Interviewer: The target is a bleomycin resistance family protein from Nitrospira: MAEELVPIFYVRNGIKAIRWYARLGFIIEGEYRFAPGVPQYVCLRRGQLALHLSEDTGDVRPNTLVYFYVDDIDRIAAEFNVTVKDLPWVHEVELTDPDGNRLRVGKRKALRSHE

The starting design is a 77-residue minibinder: GEAERRRERFREANRKLEQFAKQMEEHRKKNGLAGFEAFFEEIEKQAEEFLRSSDSGSVRIFMRQQLRRLYRYFRRQ

Folding the sequences together gives this model.
């Protein structure tokens, strides 16, 4: 019975956000709008990472920050035209989505051998 | 594969949520807010029965959050 954490981000436009997060490797698993004019809710996945997006200001607040690890940091950097920072323990980029949510994305450096 | 199974499960959840939304709309038309709390408690029981032990946390969280939103919508309508 694994514990799980799923961030829920505020977004102004779920369709635009789906496209933006697809560049980061997230695919849509589901979405729901229960009546015309009601805010959309979107469920995204990238491997073991789940991320939900909500247009509902009565439910979520803007400007969330998350950190996650990936293996494909160079592809992501090229896609977003950002420079990869070479930090202790990690290669890292920081992205901001169109709605102000911040994503710090790291690739773990290989463990140093005792050599 | 697994991605398709996950998407299919969300489609099933969507259909269930559409059924719930319709039932809630019908209750509101017939009864207003009379008995709404007990009625919604029954909706929550049906949602629990729909969920499987094998469901991902993502679909479980999705279902719970949509029920929360539906409750607010129909209580305030």
């Amino acid at each position: 019975m694994a514990e799980e954490l799923v961030p829920i981000f505020y977004v102004r436009n779920g369709i635009k956000a789906i496209r933006w997060y697809a560049r980061l490797g997230f695919i849509i698993e589901g979405e729901y709008r229960f009546a015309p004019g009601v805010p959309q809710y979107v469920c995204l996945r990238r491997g073991q990472l789940a991320l939900h997006l909500s247009e509902d200001t009565g439910d979520v607040r803007p400007n969330t920050l998350v950190y996650f690890y990936v293996d494909d940091i160079d592809r992501i950097a090229a896609e977003f035209n950002v420079t990869v920072k070479d930090l202790p323990w990690v290669h890292e980029v920081e992205l901001t989505d169109p709605d102000g949510n911040r994503l710090r994305v790291g690739k773990r450096k290989a463990l140093r051998s005792h050599e | 594969g697994e991605a398709e199974r996950r998407r299919e499960r969300f489609r099933e959840a969507n259909r269930k949520l559409e059924q719930f939304a319709k039932q809630m709309e019908e209750h509101r038309k017939k009864n207003g807010l009379a008995g709404f709390e007990a009625f919604f408690e029954e909706i929550e029981k049906q949602a629990e029965e729909f969920l499987r032990s094998s469901d991902s946390g993502s679909v479980r969280i999705f279902m719970r959050q949509q029920l929360r939103r539906l409750y607010r919508y129909f209580r305030r309508q």

Where do they meet?

Designer: Binder helices 1 and 3 lie across the target's strands and neighbouring loops. There the target offers aromatic Tyr32, Phe34 and Tyr41, along with acidic Glu29, Asp56 and Asp59. All structures and binding outcomes here are computed, not measured.

Interviewer: With that design as the template, what do binder substitutions Leu17 to Val and Gln65 to Tyr do?

Designer: The mutant underperforms in silico. Val17 still touches target Tyr32 but loses a backbone hydrogen bond to it. Tyr65 adds a hydrogen bond to target Ser54, while binder Arg69 loses its salt bridge to target Asp56. Either substitution could be responsible.

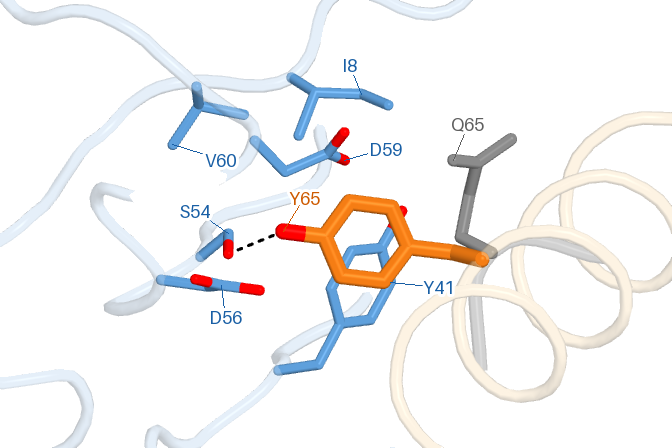
Gln65 to Tyr, with the old side chain gray, the new one orange, and target residues including Ile8, Tyr41 and Ser54 blue. In every panel, a dashed line is a polar contact in that particular model; the text follows the consensus of the predictions, so the two can differ.

Interviewer: What about Arg6 to Tyr, Gln65 to Leu and Gln66 to Tyr?

Designer: They are expected to reduce affinity greatly. Tyr66 gains hydrogen bonds to the target backbone, and Leu65 stays against target Tyr41. However, Tyr6 cannot keep the salt bridge to target Glu29, and binder Arg69 leaves target Phe34. Those losses may outweigh the gains.

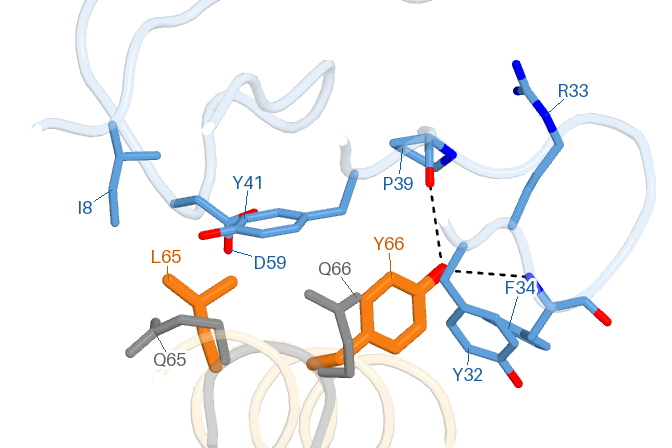
Gln66 to Tyr and Gln65 to Leu, with target Tyr32, Phe34, Pro39 and Tyr41.

Interviewer: And Ile61 to Gly with Arg68 to Lys?

Designer: In silico, this pair underperforms badly. Ile61 rests against target Val6 and His52, and glycine has no side chain to fill that space. Position 68 only grazes target Asp59 either way, so lost packing, perhaps with a looser helix, is the likelier cause.

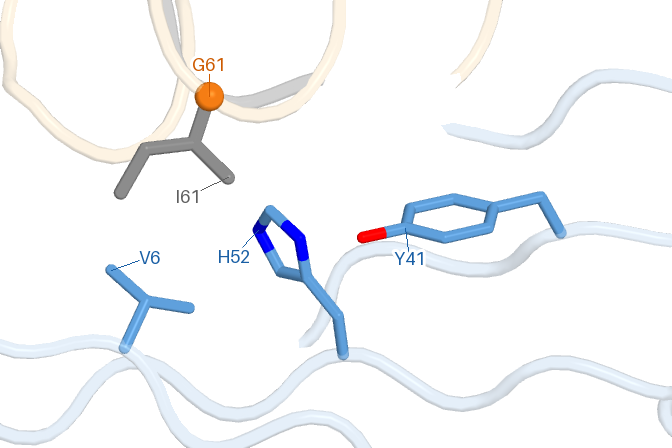
Ile61 to Gly, with target Val6, Tyr41 and His52.

Interviewer: How do Leu17 to Asp and Phe62 to His fare?

Designer: Affinity is expected to be sharply reduced. In the template, both residues contact target Tyr32, and Phe62 also covers target Tyr41 and Cys43. Polar replacements plausibly suit that surface poorly, but the mutant cannot be placed reliably, so its contacts are unknown.

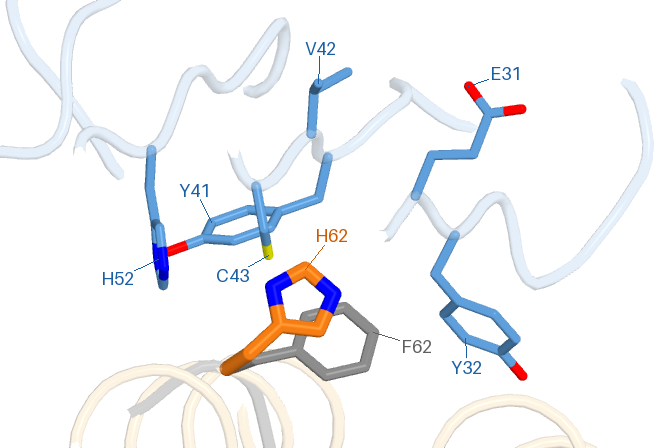
Phe62 to His, laid onto the template's pose, with target Tyr32, Tyr41 and Cys43.

Interviewer: What happens with Asn14 to Val and Ser58 to Tyr?

Designer: The mutant underperforms by a wide margin in silico. Val14 trades a hydrogen bond to the target's Glu31 backbone for contact with its Tyr32. Tyr58 reaches target Glu29 and Arg45 but gives up serine's hydrogen bond to target His52, which binder Ile61 also leaves. The ring may be too bulky here.

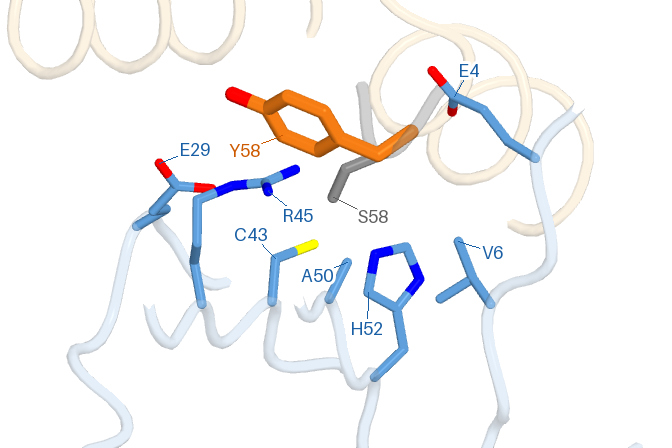
Ser58 to Tyr, with target Glu4, Glu29, Arg45 and His52.

Interviewer: And Ser58 to Gln with Phe62 to Thr?

Designer: That combination is expected to reduce affinity substantially. Gln58 finds no lasting partner, and Thr62 keeps target Tyr32 but loses Tyr41 and Cys43. The binder shifts, and its Arg6 separates from target Glu29, suggesting that the original pair helps seat it.

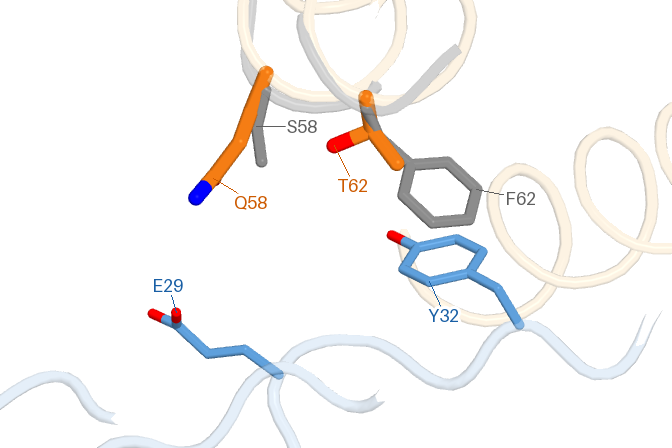
Phe62 to Thr and Ser58 to Gln, with the old binder laid onto the new pose beside target Glu29 and Tyr32.

Interviewer: What of Arg68 to Asn and Tyr73 to Phe?

Designer: This mutant underperforms in silico. Phe73 preserves packing against target Phe34 and Val38, while Asn68 loses a marginal contact with target Asp59. The cost may lie elsewhere, since salt bridges from binder Arg6 to target Glu29 and binder Arg72 to target Asp56 disappear.

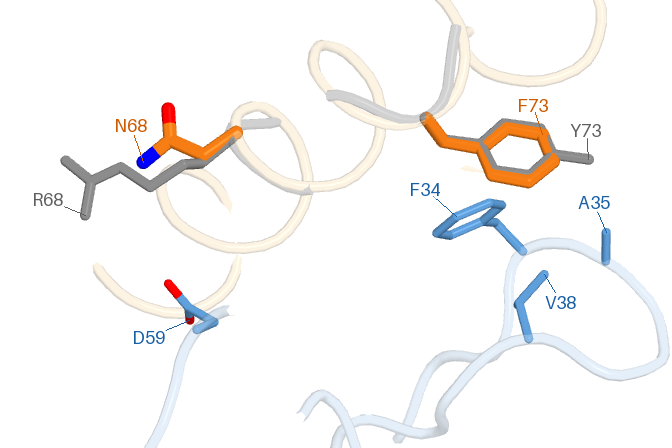
Tyr73 to Phe and Arg68 to Asn, with target Phe34, Val38 and Asp59.

Interviewer: Take Asn14 to Tyr, Glu18 to Lys and Arg68 to Phe.

Designer: Reduced affinity is expected. Tyr14 leans on target Tyr32 instead of bonding to the target backbone, Lys18 skims that ring as glutamate does, and Phe68 makes no stable contact. These small differences do not single out a cause.

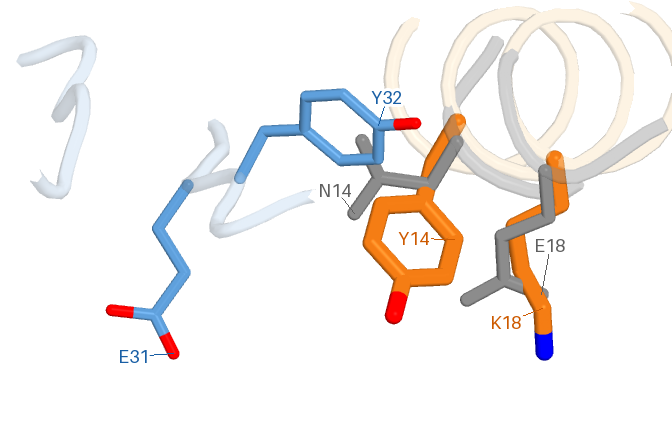
Asn14 to Tyr and Glu18 to Lys, with target Glu31 and Tyr32.

Interviewer: How about Arg7 to Glu and Leu17 to Ile?

Designer: The pair underperforms severely in silico. Arg7 lies against target Glu29, whereas Glu7 hardly reaches it, possibly because the acids repel. Ile17 keeps contact with target Tyr32, though without the backbone hydrogen bond, and may share the blame.

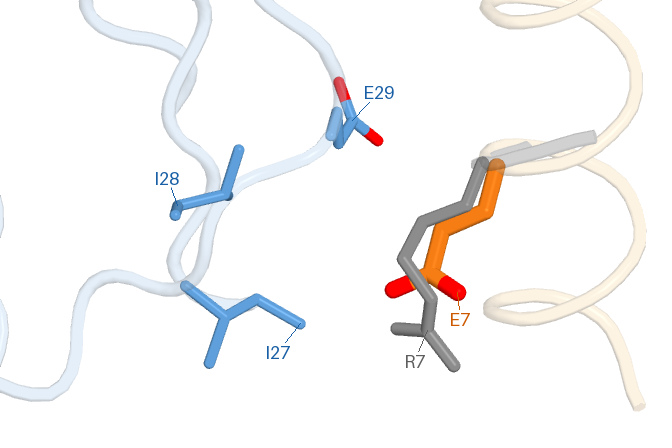
Arg7 to Glu, with target Ile27, Ile28 and Glu29.

Interviewer: And Phe10 to Arg, Leu17 to Tyr and Arg69 to Ile?

Designer: Together they are expected to reduce affinity markedly. Arg10 stays on target Gly30 and Cys43 and adds a salt bridge to Glu29, while Tyr17 remains on target Tyr32. Ile69 offers only packing where arginine bonds to the target's Pro39 backbone and pairs with its Asp56, which probably contributes.

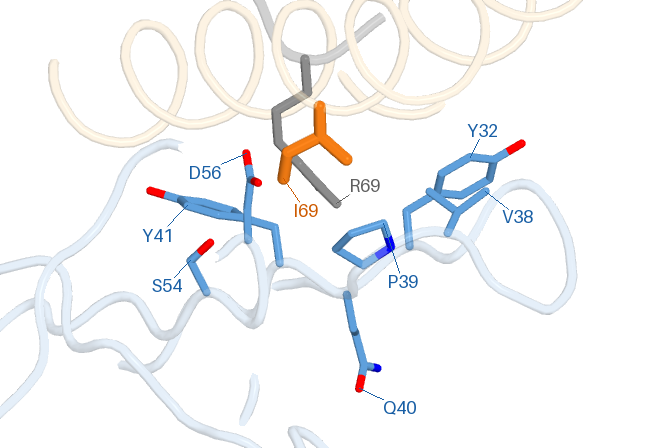
Arg69 to Ile, with target Pro39, Tyr41 and Asp56.

Interviewer: What follows from Ser56 to His, Gln66 to Gly and Tyr73 to Thr?

Designer: The mutant underperforms heavily in silico, and its placement is too uncertain to read contacts from. The template's Ser56 sits in a loop at the interface's edge, but Gln66 covers target Tyr32 and Tyr41, and Tyr73 covers target Phe34 and Val38. Shrinking both plausibly removes useful packing.

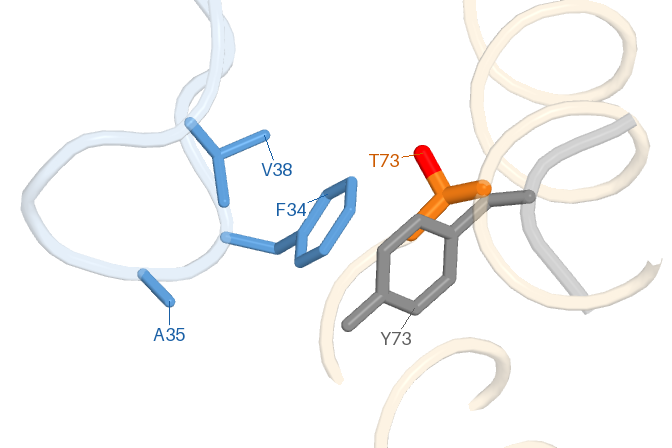
Tyr73 to Thr, with target Phe34, Ala35 and Val38.

Interviewer: What about Asn14 to Gly, Ala21 to Tyr and Ile61 to Val?

Designer: This set is expected to enhance affinity, and the mutant becomes the template. Ala21 only brushes target Tyr32, whereas Tyr21 lies against target Phe34 and Ala35. Val61 retains target Val6 and His52, and Gly14 gives up the bond to the target backbone. The added aromatic packing may explain the gain, though no mutant isolates it.

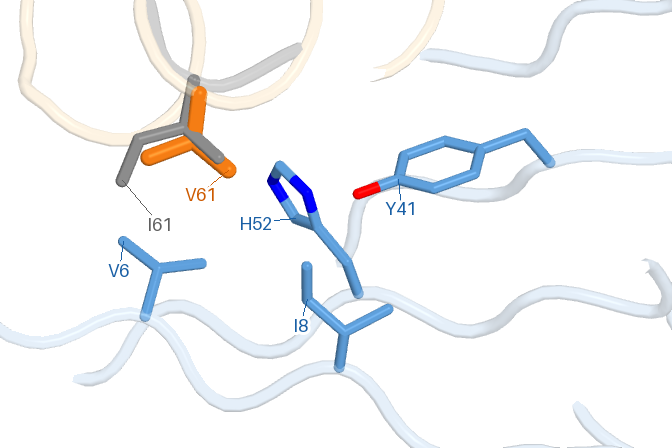
Ile61 to Val, with target Val6, Ile8, Tyr41 and His52.

Interviewer: And Ala3 to Ile with Glu18 to Asp?

Designer: The mutant outperforms the template in silico, so both substitutions carry forward. Ile3 makes a hydrophobic contact with target Ile27 that alanine lacks. Asp18 hydrogen-bonds to target Tyr32, which the longer glutamate merely grazes, and binder Arg7 gains a bond to the target's Ile28 backbone. Either substitution, or both, may help.

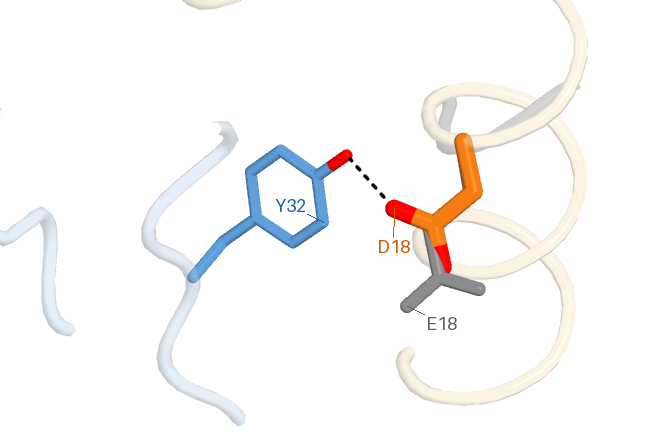
Glu18 to Asp, with target Tyr32.

Interviewer: How do Phe10 to Leu, Leu17 to Met and Arg60 to Glu compare?

Designer: They are expected to reduce affinity. Leu10 keeps target Glu29 and Cys43 but loses Gly30, where a flat ring may fit better over the exposed backbone. Met17 still meets target Tyr32, and Glu60 drops a faint contact with target Met1.

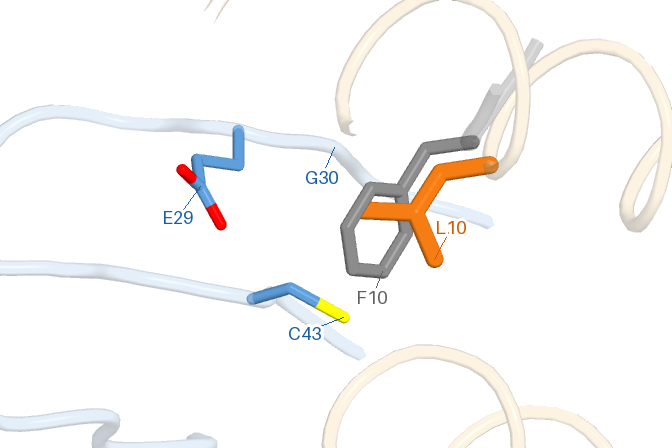
Phe10 to Leu, with target Glu29, Gly30 and Cys43.

Interviewer: What do Glu8 to Lys and Gln65 to Val do?

Designer: Predicted affinity is essentially unchanged, and the template stays. Position 8 has no persistent target contact in either form. Val65 keeps target Tyr41 but loses Ile8, suggesting that this contact is dispensable.

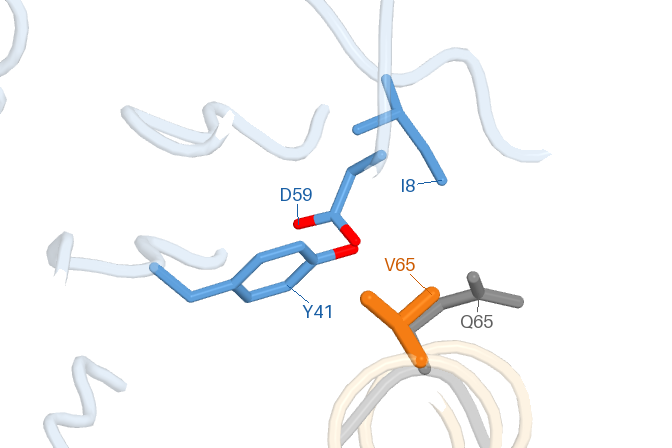
Gln65 to Val, with target Ile8, Tyr41 and Asp59.

Interviewer: And Tyr21 to Ala, Phe62 to Val and Arg69 to Ile?

Designer: In silico, the mutant underperforms by a long way. Ala21 lets go of target Phe34 and Ala35, and Val62 no longer reaches target Tyr32. Ile69 touches target Asp56 but loses the salt bridge, along with the Pro39 bond and Phe34 packing. All three losses could matter.

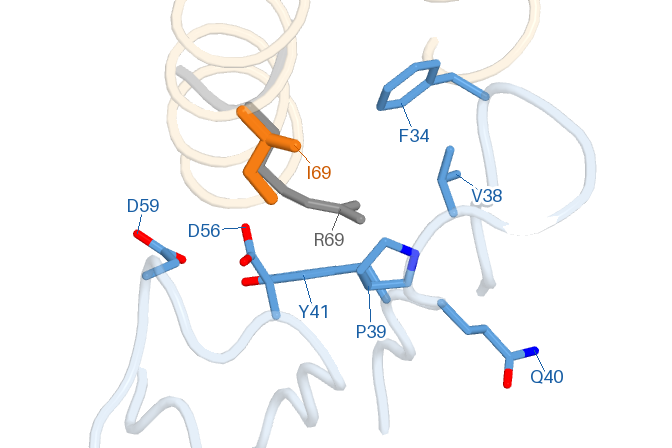
Arg69 to Ile, with target Phe34, Pro39 and Asp56.

Interviewer: Which design comes out best overall?

Designer: The one carrying Ala3 to Ile, Asn14 to Gly, Glu18 to Asp, Ala21 to Tyr and Ile61 to Val. It far outperforms the start in silico, with a confidently predicted interface: GEIERRRERFREAGRKLDQFYKQMEEHRKKNGLAGFEAFFEEIEKQAEEFLRSSDSGSVRVFMRQQLRRLYRYFRRQ

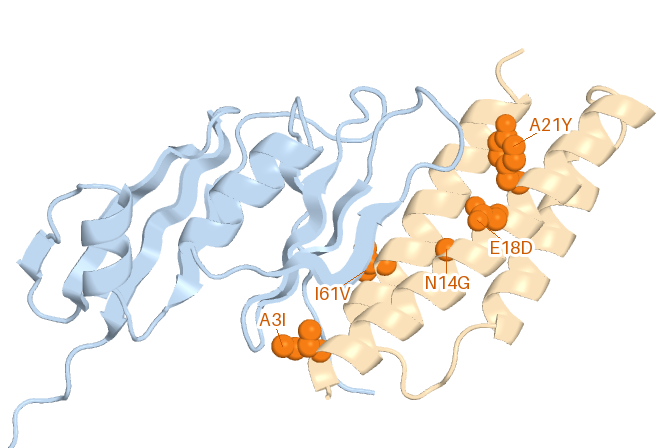
The final complex, with the target pale blue, the binder pale orange and side chains that differ from the start as orange spheres.

Interviewer: So what does this target want from a binder?

Designer: The predictions favor broad packing flanked by arginines, although each position's role is inferred from combined substitutions. On binder helix 3, that means aromatic Phe62 and long Gln66 over target Tyr32 and Tyr41, a ring at 73, a branched hydrophobic residue at 61 and a small hydrogen-bonding one at 58. Binder Arg69 and Arg72 complement the target's acidic Asp56 and Asp59 loop.

On helix 1, they favor Arg6, Arg7 and Phe10 around target Glu29, Ile3 against target Ile27, Leu17 and Asp18 at target Tyr32, and Tyr21 on target Phe34. They disfavor stripping the side chain from binder position 61 or 66, shrinking 62, enlarging 58, putting an acid at 7, and replacing Arg69 with a purely hydrophobic residue.